# Nanobody mutants against an Actinomycetes carrier domain

The target is a carrier domain-containing protein from Actinomycetes.

Target sequence: MNTHDARQAVLDSLLMIAPEADPQRIDPDDPLREAAGLDSLDFLSFVENLSTRTGTRIEESDYDDLATIADATAFVQRAA

Starting nanobody, numbered sequentially along the chain: QVQLVESGGGLVRTGGSLRLSCAASGSTSSILAYKWYRQAPGLQREWIATITVNGYVFYASSVEGRFTGSRENEETVYLYLNNLEPEDTAVYYCEVVLRGRRESYWGQGTQVTVSS

Backbone model:
């Protein structure tokens, strides 16, 4: 998956949980949970959405790689 | 350590078909995806397909509709090359992506040659 498609998969997965978020106002390097106002259940839902959309198997040991939009994009680009 | 072996390349005429195989061995317990690339002489390696652990397949636009990826099992994937053109002539490589590792694990490649 190229970088553009990987970023879109991340943003789409995030917008399913936080539909009022403005992707243009979120810095790709900001902590994603804080920038989008996600609690712990929201983050788990984000992970499930991303996994289903990309066909990746995301485990708890991967969460440090999903800290920012940029991190999650790089994870998807590598794994999908 | 993971070892990858690509196979199934060969010489075919324009319009022909081939099935490439990628077999992984060694420490394969954390596979996230298999990726197919090709490299024609004098060009950079081009990503062409990804087969994820959950069986999803993503394609580069240059091959979509002609190439089909599939997963046989956790250690083996295929790439079906259909309607081959001379521009598809390249060495085809498989990469395995492992969780928690940044290193690329690649095979030695398999040559595909498409004659007019």
């Amino acid at each position: 998956m190229n970088t553009h498609d990987a970023r879109q998969a991340v943003l789409d997965s995030l917008l399913m949980i936080a539909p009022e978020a403005d992707p243009q106002r979120i810095d790709p390097d900001d902590p994603l949970r804080e920038a989008a106002g996600l609690d712990s259940l929201d983050f788990l839902s984000f992970v499930e959405n991303l996994s289903t959309r990309t066909g990746t198997r995301i485990e708890e040991s991967d969460y440090d790689d999903l800290a920012t939009i940029a991190d999650a994009t790089a994870f998807v680009q590598r794994a999908a | 350590q993971v070892q990858l072996v690509e196979s199934g390349g060969g010489l075919v005429r324009t319009g022909g078909s081939l099935r490439l195989s990628c077999a992984a061995s060694g420490s394969t317990s954390s596979i996230l995806a298999y990726k197919w690339y090709r490299q024609a002489p004098g060009l950079q390696r081009e990503w062409i397909a990804t087969i994820t652990v959950n069986g999803y397949v993503f394609y580069a636009s240059s091959v979509e509709g002609r190439f089909t990826g599939s997963r046989e099992n956790e250690e083996t994937v295929y790439l079906y090359l259909n309607n081959l053109e001379p521009e598809d002539t390249a060495v085809y490589y498989c990469e395995v992506v492992l969780r928690g590792r940044r290193e690329s694990y690649w095979g030695q490649g398999t040559q595909v040659t498409v004659s007019s």

All structures and binding outcomes here are computed predictions, with no experiment behind them.

## 1. Leu32 to Phe, Lys35 to Val

Is this CDR1 mutant predicted to bind more weakly or more strongly than the starting design, our first incumbent? Much more weakly, the prediction says.

Leu32 rests against the target's Phe75 and Ala79, while Lys35 hydrogen-bonds to the backbone of its Gln77 and Arg78. The mutant cannot be placed reliably. Phe may crowd the site and Val cannot make those bonds, but their effects are not separable.

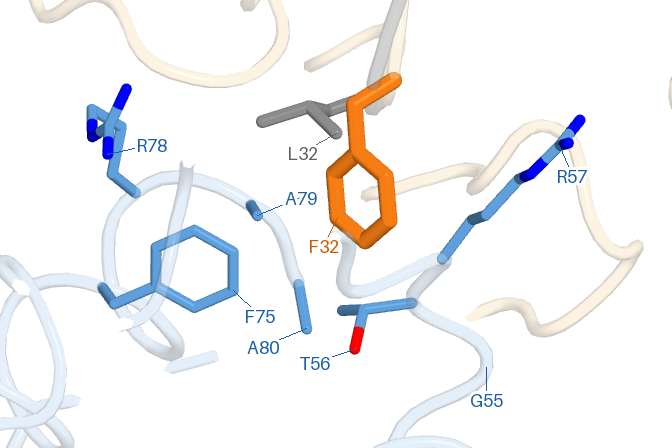
Leu32 to Phe, overlaid on the incumbent's pose near Phe75 and Ala79, with the old side chain gray, the new one orange and target residues blue. In every panel, a dashed line is a polar contact in that particular model; the text goes by what most predictions agree on, which may be fewer bonds.

## 2. Leu32 to Ile

True or false: Leu32 to Ile alone is expected to cost the nanobody some binding. True; binding is predicted to fall.

The mutant's placement is uncertain. Ile is just as hydrophobic but branches nearer the backbone, so the fit against the target's Phe75 and Ala79 may depend on leucine's shape.

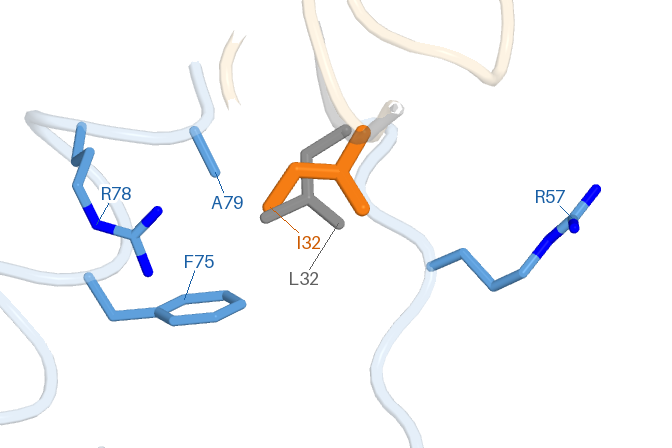
Leu32 to Ile, with the target's Arg57, Phe75, Arg78 and Ala79.

## 3. Phe58 to Gly, Arg99 to Tyr

Is this CDR2 and CDR3 mutant predicted to gain or lose affinity? It is expected to lose a great deal.

Phe58 covers the target's Met1, Thr54 and Ala80. Arg99 forms salt bridges with the target's Glu59 and Asp62 and hydrogen-bonds to its Arg57 backbone. No dependable pose emerges, and losing either the ring or the charge could be responsible.

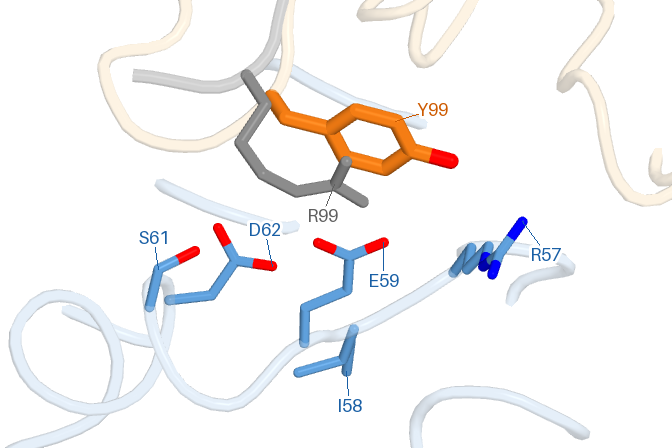
Arg99 to Tyr, overlaid on the incumbent's pose near the target's Arg57, Glu59 and Asp62.

## 4. Leu98 to Asn, Arg101 to Asn

True or false: this CDR3 mutant is expected to bind less tightly than the incumbent. True, and by a wide predicted margin.

Leu98 hydrogen-bonds through its backbone to the target's Arg78, which Arg101 only grazes. The mutant has no settled position. Since Asn could offer the same backbone bond, the contacts do not explain the loss.

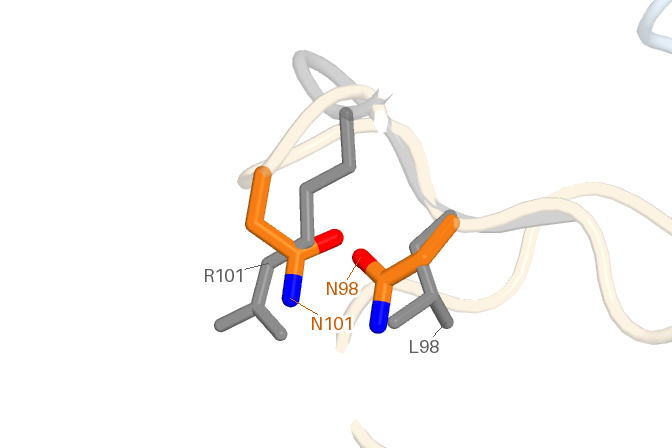
Leu98 to Asn and Arg101 to Asn, overlaid on the incumbent's pose, with no target residue close enough to draw.

## 5. Asn54 to Asp

Would Asn54 to Asp, in CDR2, weaken or strengthen predicted binding? Most likely weaken it, and greatly.

Asn54 shares a backbone-to-backbone hydrogen bond with the target's Gly55, and its side chain bonds to the backbone of Gly55 and Thr56. The mutant gives no trustworthy complex. A negative charge may sit poorly so near backbone carbonyl oxygens.

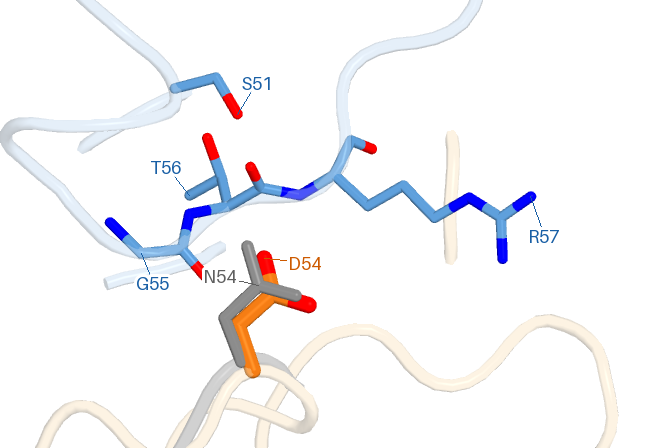
Asn54 to Asp, overlaid on the incumbent's pose near the target's Gly55, Thr56 and Arg57.

## 6. Thr50 to Ala, Asn54 to Leu

True or false: these CDR2 mutations are expected to cost some binding. False; a large gain is predicted, and this mutant becomes the incumbent.

Thr50 touches the target's Ala80 and hydrogen-bonds to its backbone, whereas Ala50 only brushes Ala80 and Met1. Leu54 gives up asparagine's side-chain bonds but keeps the backbone bond to the target's Gly55 and lies against Gly55 and Thr56. Leu32 loses touch with the target's Phe75. Nonpolar contact may suit this loop better, though neither mutation can be credited alone.

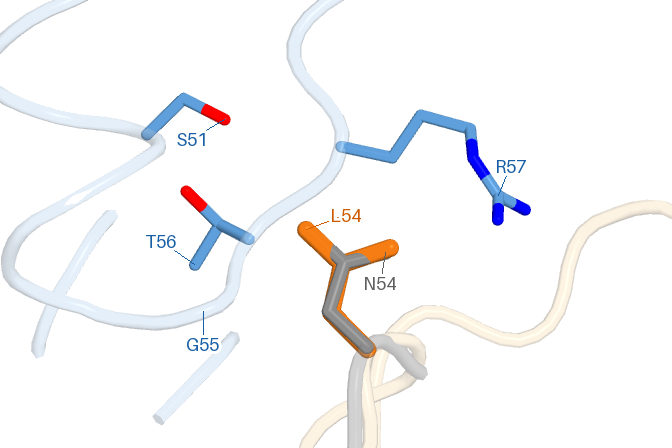
Asn54 to Leu, with the target's Ser51, Gly55, Thr56 and Arg57.

## 7. Ala50 to Leu

Is the Ala50 to Leu mutant expected to gain or lose affinity? A heavy loss is predicted.

Ala50 only skims the target's Met1 and Ala80, yet with Leu no credible pose is found. The space probably admits Ala or Thr but little more.

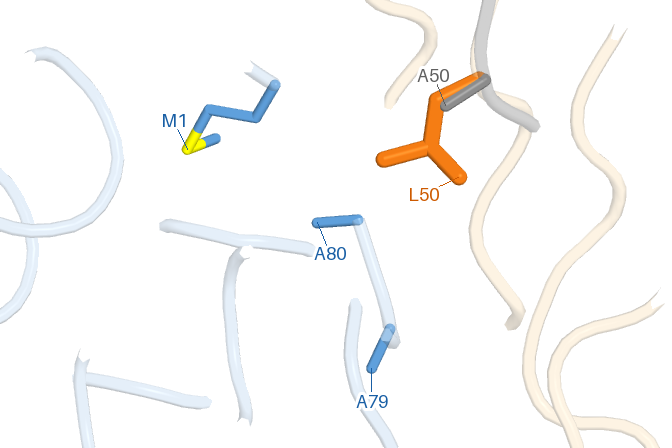
Ala50 to Leu, overlaid on the incumbent's pose near the target's Met1, Ala79 and Ala80.

## 8. Arg99 to Tyr

True or false: with Arg99 to Tyr alone, the nanobody is predicted to bind less tightly. True; modelled binding is far weaker.

The mutant cannot be positioned with confidence. Neutral Tyr cannot replace the salt bridges to the target's Glu59 and Asp62, suggesting that this acidic patch needs a positive partner.

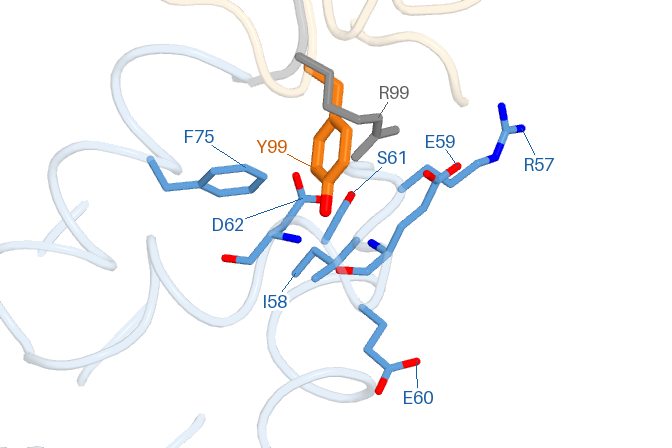
Arg99 to Tyr, overlaid on the incumbent's pose near the target's Arg57, Glu59 and Asp62.

## 9. Arg99 to Gly, Arg101 to Pro

Is this CDR3 mutant predicted to bind more weakly or more strongly? Much more weakly, as modelled.

Again the pose is unresolved. Gly removes the side chain that pairs with the target's Glu59 and Asp62, consistent with the Tyr result. Pro replaces a marginal contact with the target's Arg78 and might also distort the loop.

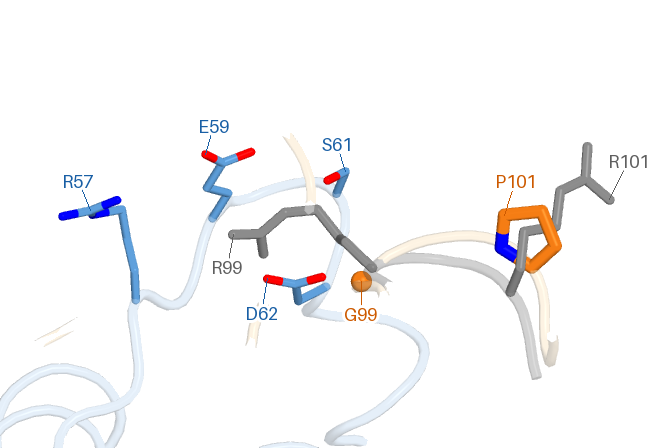
Arg99 to Gly and Arg101 to Pro, overlaid on the incumbent's pose near the target's Arg57, Glu59, Ser61 and Asp62.

## 10. Phe58 to Arg

True or false: Phe58 to Arg is expected to cost some binding. True; the computed loss is large.

Arg still touches the target's Met1 and hydrogen-bonds to its Ala80 backbone, but loses the ring's close fit against Thr54 and Ala80. The nanobody's Trp47 and Tyr56 part from the target's Met1 and Arg53, respectively. Its Leu32 regains the target's Phe75, and its Glu74 forms a salt bridge with the target's Arg57. These gains apparently cannot replace the aromatic surface.

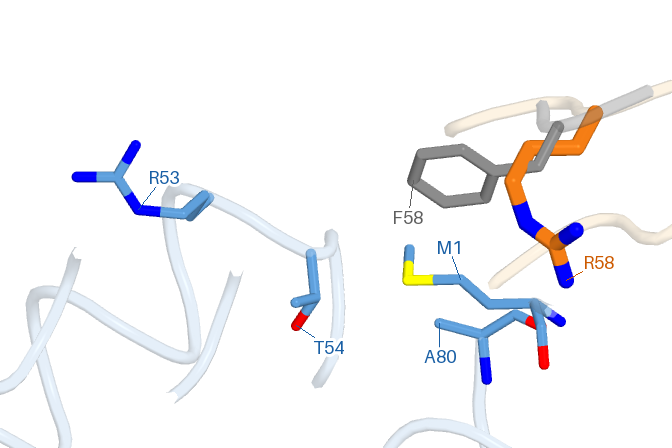
Phe58 to Arg, with the target's Met1, Arg53, Thr54 and Ala80.

## 11. Leu32 to Tyr

Is the Leu32 to Tyr mutant predicted to gain or lose affinity? It is expected to lose it sharply.

Leu32 sits against the target's Ala79, and Tyr leaves the complex ill-defined. Together with the Ile and Phe mutants, this suggests a site sensitive to both shape and bulk.

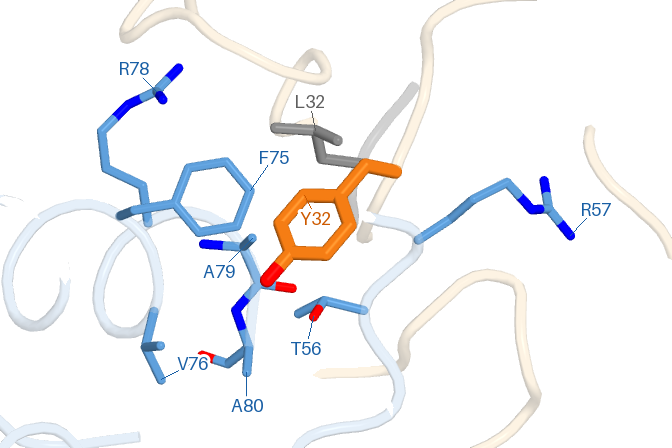
Leu32 to Tyr, overlaid on the incumbent's pose near the target's Phe75, Arg78 and Ala79.

## 12. Arg101 to Lys

True or false: the Arg101 to Lys mutant is expected to bind less tightly. False; predicted binding is roughly equal, and the incumbent stays.

Arg101 hardly reaches the target's Arg78, while Lys101 hydrogen-bonds to it through the backbone. The charge is kept and the new bond needs no particular side chain, which may explain the tolerance.

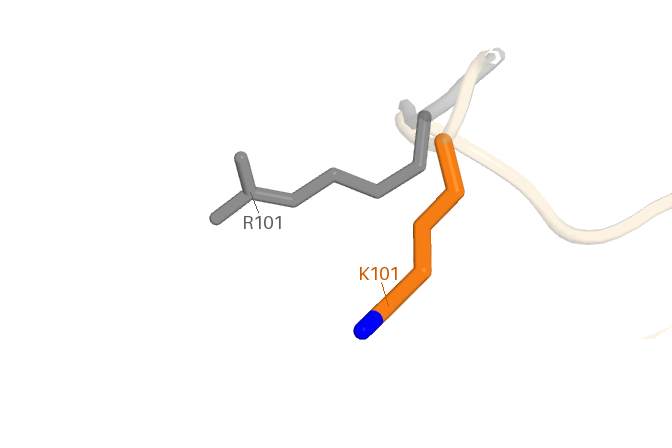
Arg101 to Lys, with no target residue close enough to draw.

## 13. Ala33 to Met

Would Ala33 to Met, in CDR1, weaken or strengthen modelled binding? It is predicted to weaken it severely.

Ala33 nestles against the target's Ala79, and the mutant finds no convincing pose. Two alanines allow a close approach that the long Met probably obstructs.

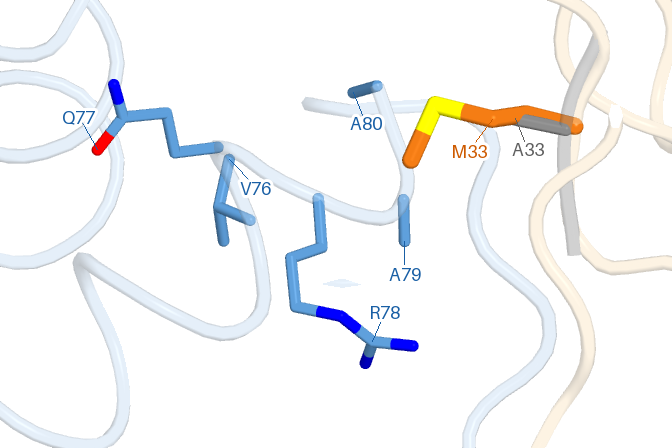
Ala33 to Met, overlaid on the incumbent's pose near the target's Val76 through Ala80.

## 14. Thr52 to Val

True or false: Thr52 to Val, in CDR2, is expected to cost some binding. True, according to the prediction.

Val keeps threonine's contacts with the target's Gly55 and Ala80 and adds Thr56, but cannot hydrogen-bond to the Gly55 backbone. Ala33 also slips off the target's Ala79. The two side chains are similar in shape, so the missing hydroxyl is the likely cause.

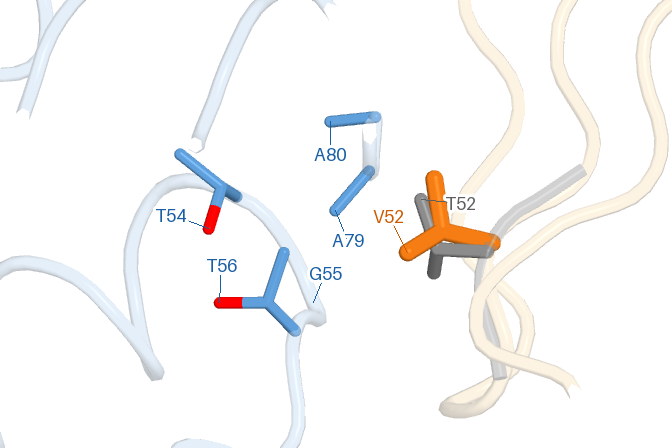
Thr52 to Val, with the target's Gly55, Thr56 and Ala80.

## 15. Val53 to Ala

Is this CDR2 mutant expected to gain or lose affinity? It is predicted to gain, and it becomes the incumbent.

Ala keeps valine's contact with the target's Arg57 and adds a hydrogen bond to it from its own backbone. The nanobody's Leu54 now reaches Arg57 too, although its Arg71 brings a like charge nearby, and its Trp47 and Tyr56 lose the target's Met1 and Arg53, respectively. The smaller side chain may let Arg57 approach the loop.

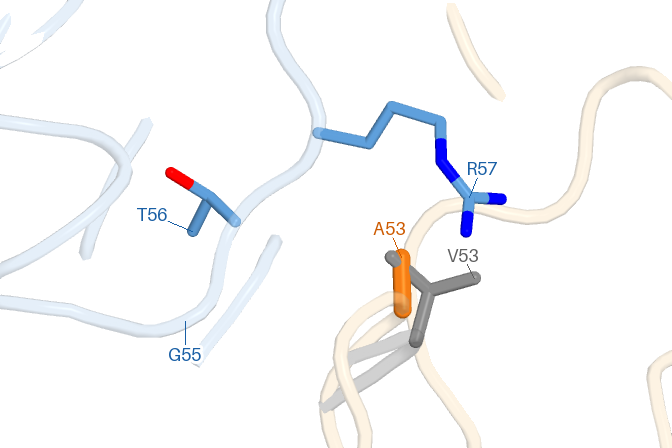
Val53 to Ala, with the target's Gly55, Thr56 and Arg57.

## 16. Lys35 to Trp

True or false: the Lys35 to Trp mutant is predicted to bind less tightly. True; modelled binding drops steeply.

Lys35 hydrogen-bonds to the backbone of Gln77 and Arg78, at the end of the target's last helix, where free carbonyls typically welcome a positive group. The mutant has no reliable placement. Like Val earlier, Trp lacks that charged, flexible tip.

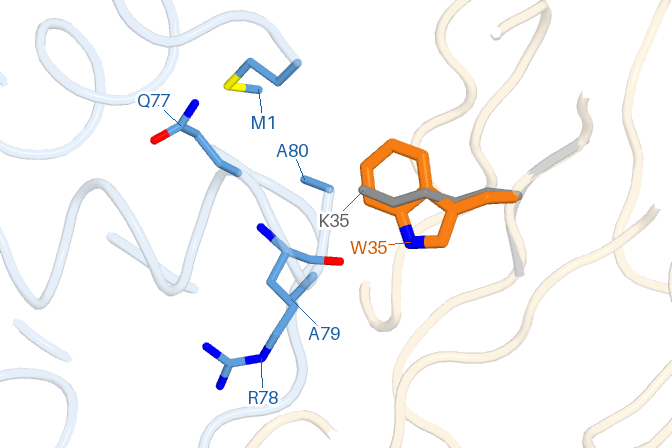
Lys35 to Trp, overlaid on the incumbent's pose near the target's Gln77, Arg78 and Ala80.

## 17. Tyr56 to Glu, Val97 to Glu

Is this CDR2 and CDR3 mutant expected to bind more weakly or more strongly? Far more weakly, the prediction says.

Tyr56 lies across the target's Thr52, Thr54 and Gly55 and hydrogen-bonds to the backbone of that Thr52. Val97 leans on the target's Arg78. The mutant's pose is doubtful. Both mutations put charge into close contacts, and either could be responsible.

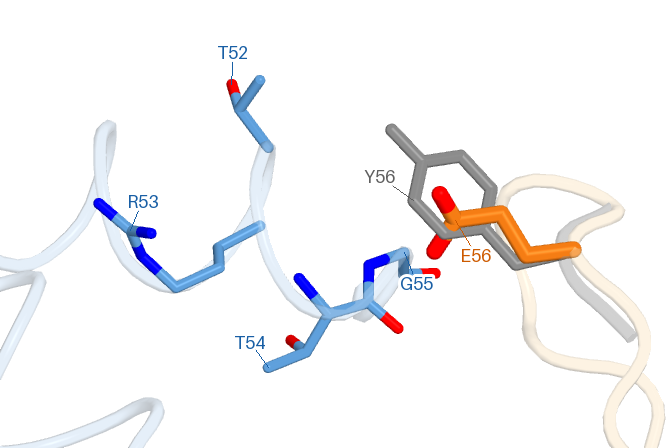
Tyr56 to Glu, overlaid on the incumbent's pose near the target's Thr52 through Gly55.

## 18. Val97 to Pro

True or false: Val97 to Pro, in CDR3, is expected to cost some binding. False; predicted binding improves, making this the incumbent.

Pro keeps the contact with the target's Arg78, and Arg101 gains a backbone hydrogen bond to that residue. Trp47 and Ala50 settle against the target's Met1 and Ala80, respectively. Leu54 leaves the target's Arg57, as does the like-charged Arg71. Proline may hold CDR3 in a favorable shape.

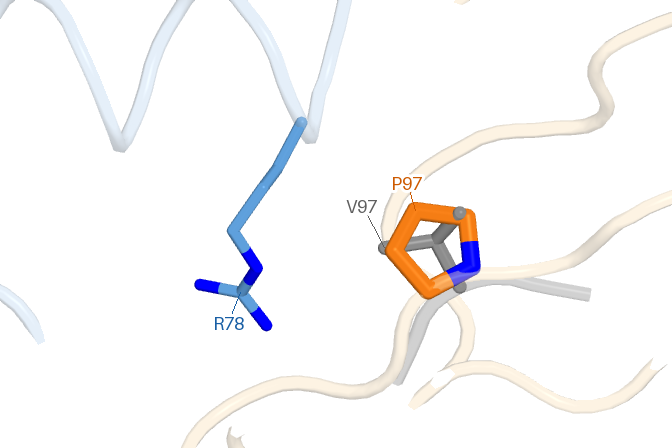
Val97 to Pro, with the target's Arg78.

## What this target wants

The best design carries Thr50 to Ala, Val53 to Ala, Asn54 to Leu and Val97 to Pro. It is predicted to bind far better than the start, with a confidently modelled interface.

Final sequence: QVQLVESGGGLVRTGGSLRLSCAASGSTSSILAYKWYRQAPGLQREWIAAITALGYVFYASSVEGRFTGSRENEETVYLYLNNLEPEDTAVYYCEVPLRGRRESYWGQGTQVTVSS

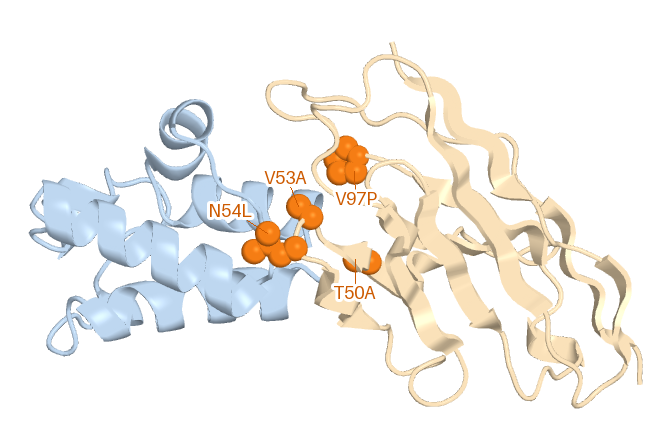
The final complex, with the target pale blue, the nanobody pale orange and the changed side chains as orange spheres.

Against the target's last helix, the predictions favor Leu32, a small Ala33, a positive Lys35 and a compact Pro97. The backbones of nanobody residues 98 and 101 bond to the target's Arg78, and either Arg or Lys serves at 101.

Along the target's Gly55 to Arg57 loop, they favor the nanobody's Thr52 hydroxyl, a small Ala53 and a nonpolar Leu54, whose gain came together with Ala50. They also favor Phe58 over the target's two chain ends and Arg99 facing its Glu59 and Asp62. Tyr56 is worth keeping, though it is never changed alone.

The predictions disfavor bulk at nanobody positions 33 and 50, rings or Ile at 32, Asp at 54, Arg at 58, and removing the hydroxyl at 52 or the positive charge at 35 or 99.